The target is a MerR family transcriptional regulator from the Terrabacteria group.

Target sequence: MPVNITTIAKEFAITEEELIRKSLRAFLLEQLHLFDAERKARCAKFSVKDLWEMEQLFVEGKVEEEEMLEDFQTVDYLTARVKRVETMLEEV

Starting minibinder sequence: DIAERAEAAAREVLPPDIEPVVKTRKAQDGDFVHLYAFIAYRDKRLKKQPPIRIETDDNKVIKRVGPKGKVAVLVRANGNLELLLDLIREALRQ

Folding the sequences together gives this model.
Amino acid sequence: MPVNITTIAKEFAITEEELIRKSLRAFLLEQLHLFDAERKARCAKFSVKDLWEMEQLFVEGKVEEEEMLEDFQTVDYLTARVKRVETMLEEV
Amino acid sequence: DIAERAEAAAREVLPPDIEPVVKTRKAQDGDFVHLYAFIAYRDKRLKKQPPIRIETDDNKVIKRVGPKGKVAVLVRANGNLELLLDLIREALRQ
Repeated sequence: MPVNITTIAKEFAITEEELIRKSLRAFLLEQLHLFDAERKARCAKFSVKDLWEMEQLFVEGKVEEEEMLEDFQTVDYLTARVKRVETMLEEV
Repeated sequence: DIAERAEAAAREVLPPDIEPVVKTRKAQDGDFVHLYAFIAYRDKRLKKQPPIRIETDDNKVIKRVGPKGKVAVLVRANGNLELLLDLIREALRQ
């Protein structure tokens, strides 16, 4: 018998609706962890904690733009992705 | 091509003697899309200025004018190429 929502919900004695909600939450938490971990790793490369501190490096010109530009754009993107996932988690 | 359009937008606004370096990037995961442009140039007619930072949900502009007229600009737009181009033009307009 194939494993599906119905069989899993029955096995764990929860509704299908509850299983769906828990599964969506688990997926979003995994995405949040992955995005946040990469954001932090890229920030750590420049000894900064977050996007704001990385923006200060750009503004002050203390690191050559070629050395940081890709990481800066990635940190900006991941900061926005983390915020978006946090918002989705509030709605699950 | 986003890079060609961004470079054209920059050259429209900058004086003809200025040779900008223009780089673009698209960052996307599903329907979540950011378009970026980075513009760098030197205009020795410019003096150091306080940095400019403008950010909304849909866009970001960070502009630095440092010593000896060294300019660096980062622009981000959410998935909208025409917005990206407009932001480039506005950020570079002297």

The structures and binding effects described here were all predicted by a model, and none is an experimental result.

The first round swapped F38→L on the binder's second strand and gave a predicted loss against the starting design, which remained the reference. F38 had rested against target F58, E65 and L69. Leucine kept the latter two and reached E66, but no longer met F58, suggesting that a smaller aliphatic group could not stand in for the ring.

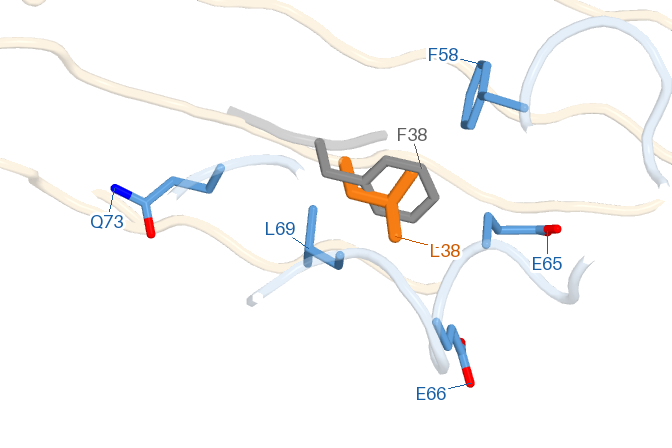
F38→L beside target F58, E65, E66, L69 and Q73, with the old side chain gray, the new one orange and the target residues blue. Dashes in these pictures mark polar contacts in a single prediction; the text counts only contacts that most of the models share.

With R64→L on the fourth strand, the design was less likely to bind, by the model. Arginine had touched target V59 and formed a salt bridge with E65. Leucine lay against target E55, F58, V59 and F72, and the binder shifted its position. The added packing apparently did not make up for that shift and the missing charge pair.

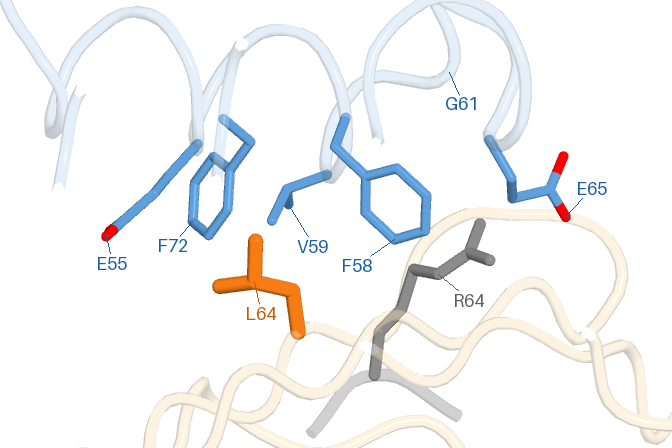
R64→L among target E55, F58, V59, G61, E65 and F72.

Round three, F32→Q on the second strand, left predicted binding about the same and was not kept. The ring had covered target Y77, A80, R81 and R84, whereas glutamine found no lasting partner. A side chain can touch a broad surface and still seem to contribute little.

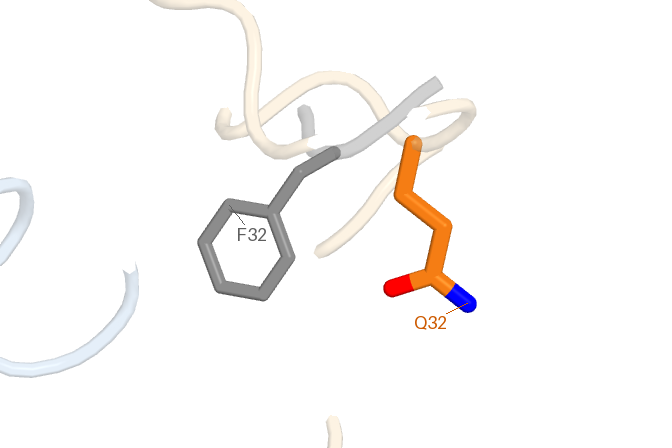
F32→Q with the old binder overlaid on the new pose and no target residue near enough to draw.

Next, F38→M produced a design predicted to bind more weakly. Methionine, hydrophobic but flexible, stayed against target E65 and L69. Like leucine, it missed target F58, which pointed again to the value of a rigid aromatic ring.

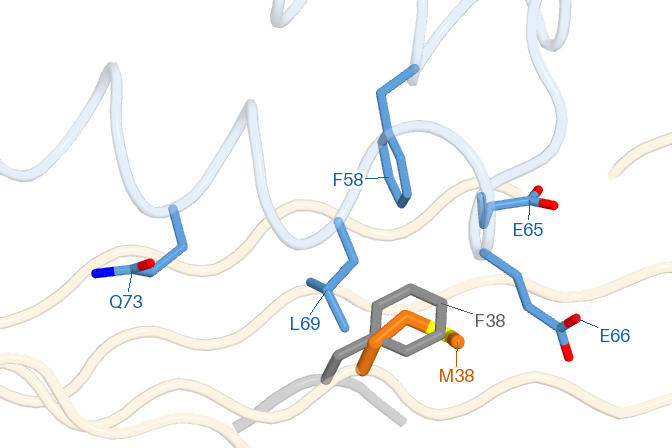
F38→M with target F58, E65, E66, L69 and Q73.

On the first strand, R25→F made no appreciable difference to the prediction, so the reference stood. Arginine had lain along target Q73 and hydrogen-bonded to T74 and the backbone of E70. Phenylalanine cannot make those bonds, but its packing against target L69 and Q73 may have compensated.

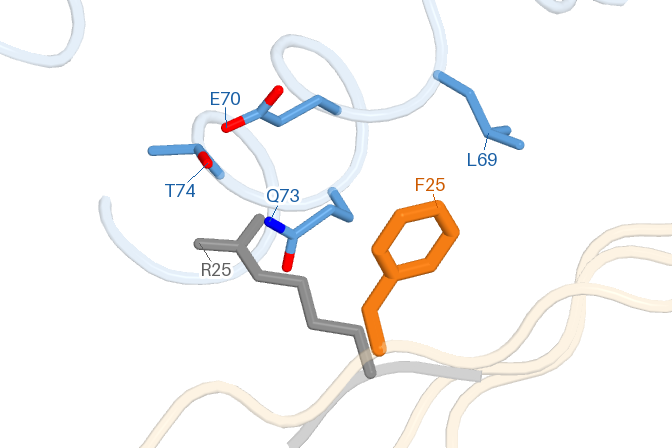
R25→F near target L69, E70, Q73 and T74.

In round six, F38→P brought a large predicted loss. Of the ring's target partners, F58, E65 and L69, only L69 remained. Proline also lacks a backbone amide hydrogen and fits poorly within most β-strands, so it may have strained the binder's sheet as well.

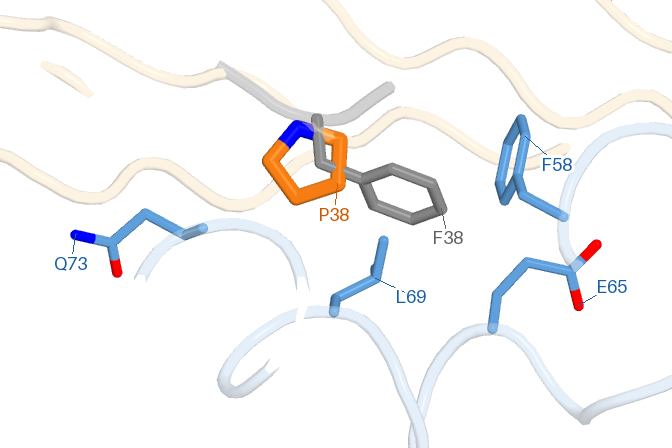
F38→P alongside target F58, E65, L69 and Q73.

The R64→Y variant was predicted to bind much more weakly. Tyrosine touched only target G61, giving up the V59 contact and the E65 salt bridge. Elsewhere, binder H34 left target Y77, and binder Y36 lost its hydrogen bond to the target's Q73 backbone. Both swaps at position 64 removed a positive charge beside a glutamate, a plausible shared cause.

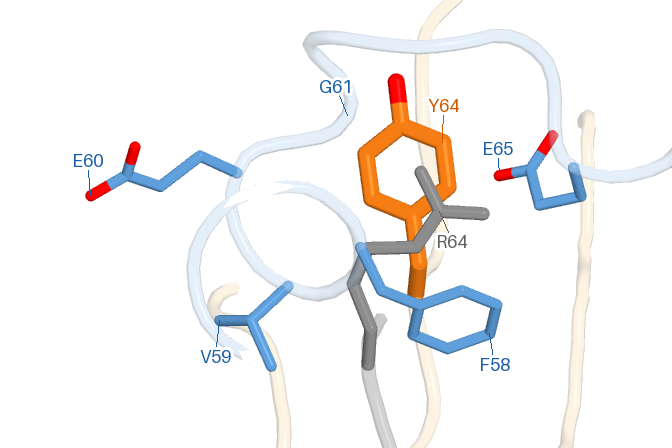
R64→Y with target F58, V59, E60, G61 and E65.

Swapping H34→G on the second strand made the design far less likely to bind, by the model. Histidine had leaned on target Y77, while glycine made no stable contact. Binder R25 and Y36 also lost their bonds to the target backbone at E70 and Q73, respectively. The histidine may have helped seat its neighbours, and glycine's flexibility could have loosened the strand.

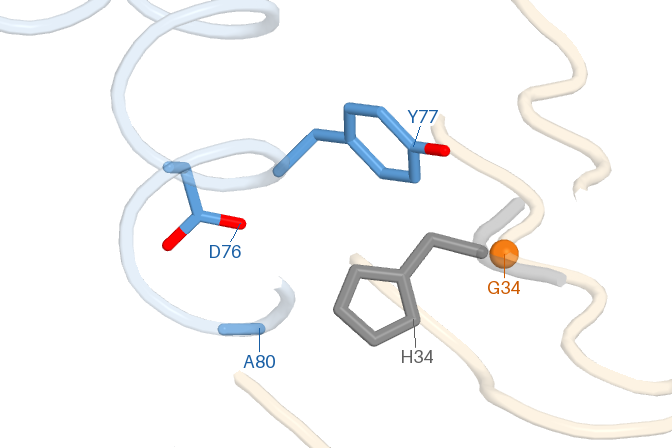
H34→G opposite target D76, Y77 and A80.

A predicted loss followed F38→A in round nine. Alanine's methyl group reached target L69 but neither F58 nor E65. Binder R64 picked up a contact with target F58, which evidently did not replace what the ring had provided.

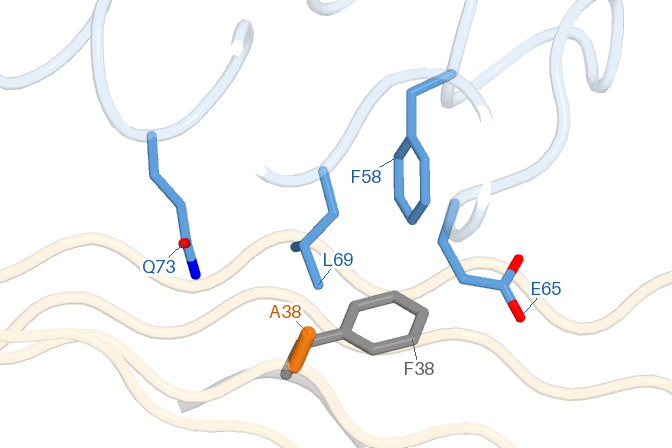
F38→A near target F58, E65, L69 and Q73.

Predicted binding held level with Y36→Q on the second strand, and the swap was not retained. Tyrosine had packed against target Q73 and D76, hydrogen-bonding to D76 and to the backbone of Q73 and Y77. Glutamine preserved the Q73 packing and the bonds to D76 and the Q73 backbone, so these interactions seemed to matter more than the ring itself.

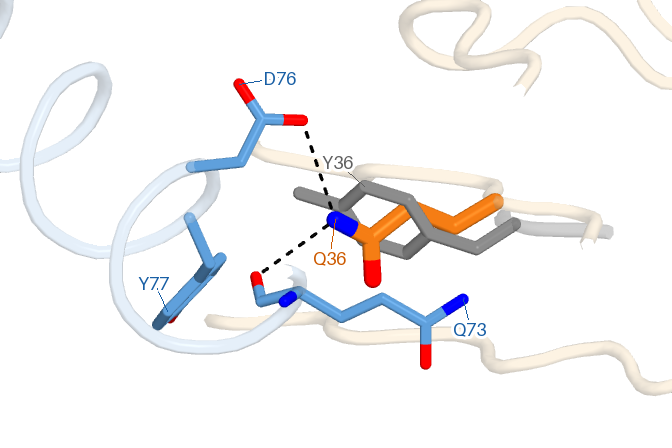
Y36→Q beside target Q73, D76 and Y77.

Round eleven tried H34→N, and the predicted loss was large. Asparagine can mimic some of histidine's hydrogen bonding, but it did not hold on to target Y77. Binder Y36 also lost its bonds to the target backbone. Together with the glycine result, this suggested that position 34 needed the size and flat face of its ring.

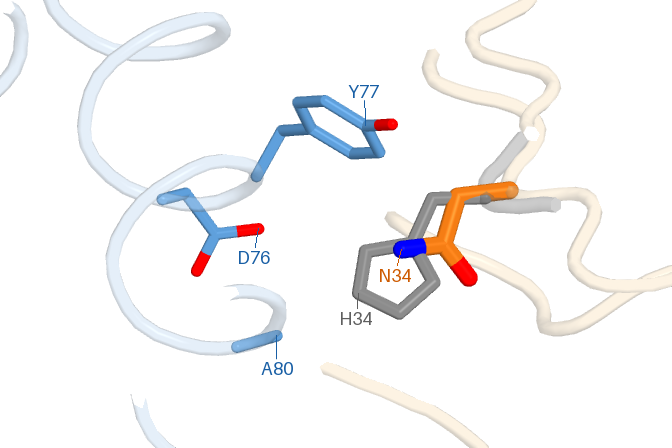
H34→N with target D76, Y77 and A80.

The first-strand swap D29→L gave a predicted gain and became the reference. Aspartate had formed a salt bridge with target R81. Leucine gave that up but still lay against R81, kept the hydrogen bond from its own backbone to target Y77, and reached target F35. Exposed salt bridges often contribute little because water competes for both charges, so nonpolar packing probably suited this spot better.

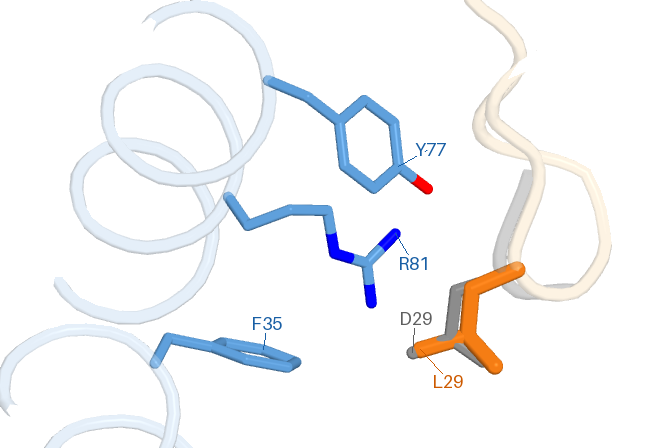
D29→L among target F35, Y77 and R81.

Added to that reference, L74→Q on the fifth strand left the prediction essentially unchanged and was set aside. Glutamine met target F58 and F72 just as leucine had. Its methylene groups may have supplied enough nonpolar surface for those rings.

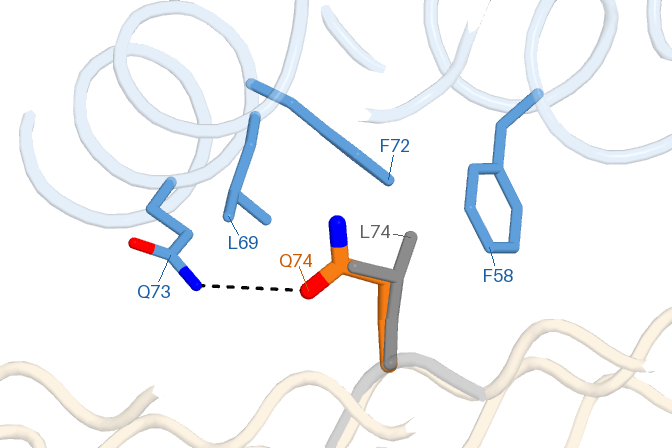
L74→Q near target F58, L69, F72 and Q73.

In round fourteen, the Y36→H design was predicted to bind more weakly than the reference. Histidine still touched target Q73 and bonded to D76, but lost tyrosine's bonds to the Q73 and Y77 backbone. Glutamine had kept the one to Q73, which might explain why it was tolerated and histidine was not.

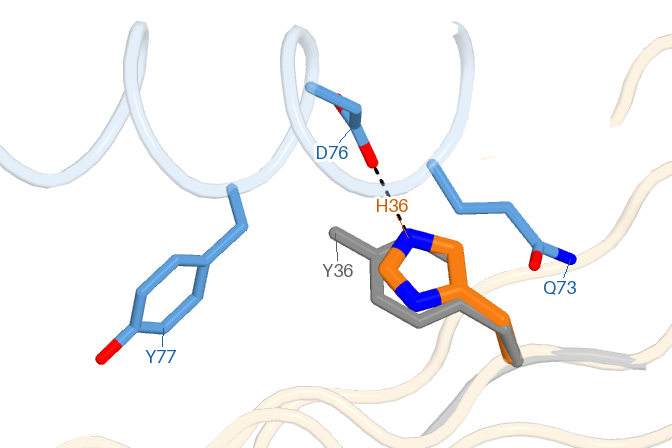
Y36→H alongside target Q73, D76 and Y77.

With L74→F, the binder was predicted to bind more tightly, and the swap joined D29→L in the reference. Phenylalanine retained leucine's contacts with target F58 and F72 and extended to Q73 and D76. Binder F38 also gained a contact with target F58 that the previous reference had lacked. The larger ring probably filled out an aromatic cluster shared by the two proteins.

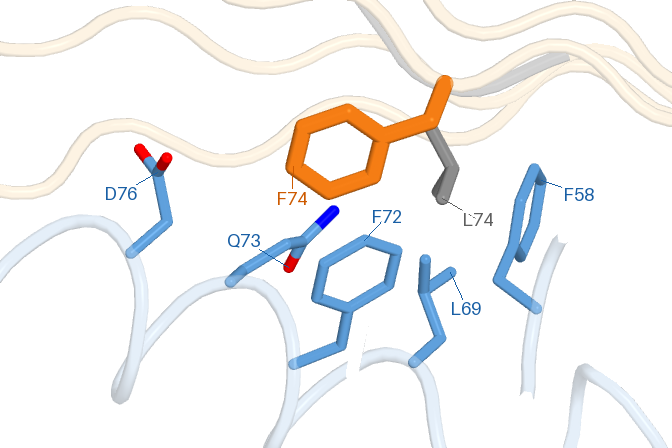
L74→F among target F58, L69, F72, Q73 and D76.

The swap A27→V on the first strand yielded neither a predicted gain nor a loss, so alanine stayed. Both side chains rested on target Y77. There appeared to be room for valine's extra bulk, but little benefit from it.

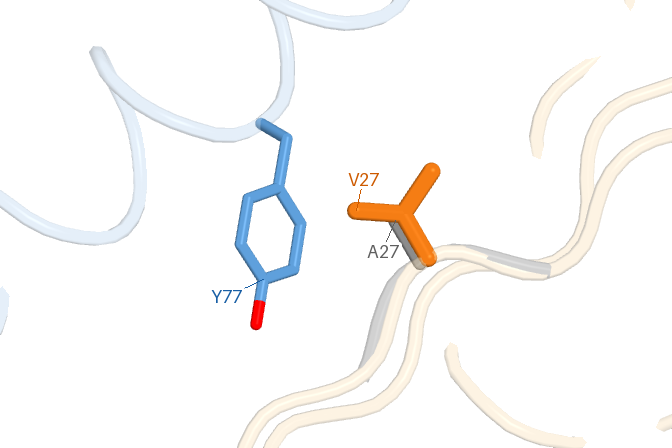
A27→V beside target Y77.

After K23→I, also on the first strand, the design was about as likely to bind, by the model, and the reference was unchanged. Lysine had only grazed target L69. Isoleucine settled against it more fully, but the closer contact apparently added little.

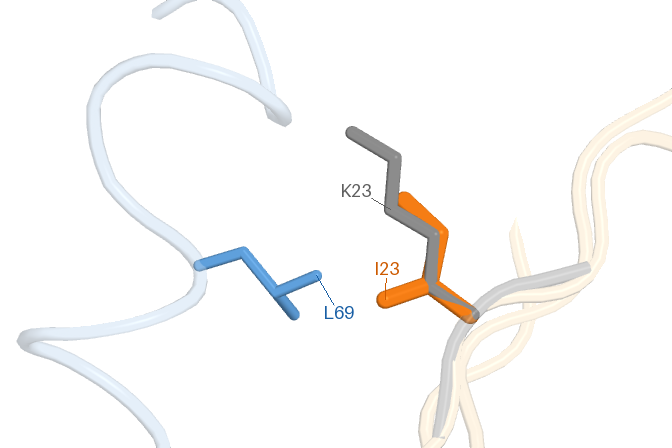
K23→I next to target L69.

The best design overall carried D29→L and L74→F. It showed a large predicted gain over the start, and its interface was modelled with confidence. In that structure binder L29 still met target Y77 and R81 but no longer F35, so the F35 contact remained an uncertain explanation for its benefit.

Final sequence: DIAERAEAAAREVLPPDIEPVVKTRKAQLGDFVHLYAFIAYRDKRLKKQPPIRIETDDNKVIKRVGPKGKVAVFVRANGNLELLLDLIREALRQ

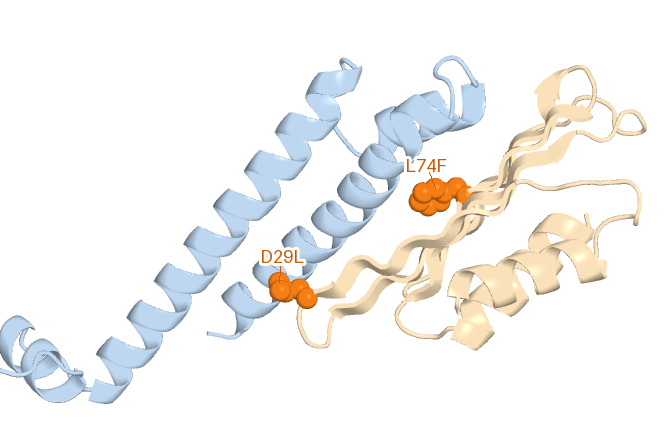
The final complex, with the target pale blue, the binder pale orange and the side chains from D29→L and L74→F as orange spheres.

Taken together, the predictions favor a binder whose strands present aromatic rings to the target's helices. Phenylalanines at binder positions 38 and 74 suit the patch formed by target F58, L69 and F72, and histidine at 34 suits target Y77. Binder position 64 is best served by arginine, paired with target E65. Position 36 calls for a side chain, such as tyrosine or glutamine, that can hydrogen-bond to both target D76 and the Q73 backbone. At binder position 29, leucine is preferred to aspartate despite the nearby charge of target R81.

Binder positions 23, 25, 27 and 32 each tolerated the one alternative tried. The predictions argue against removing the rings at 34 and 38, especially with proline in the case of 38, against histidine at 36, and against trading the charge at 64 for an uncharged side chain.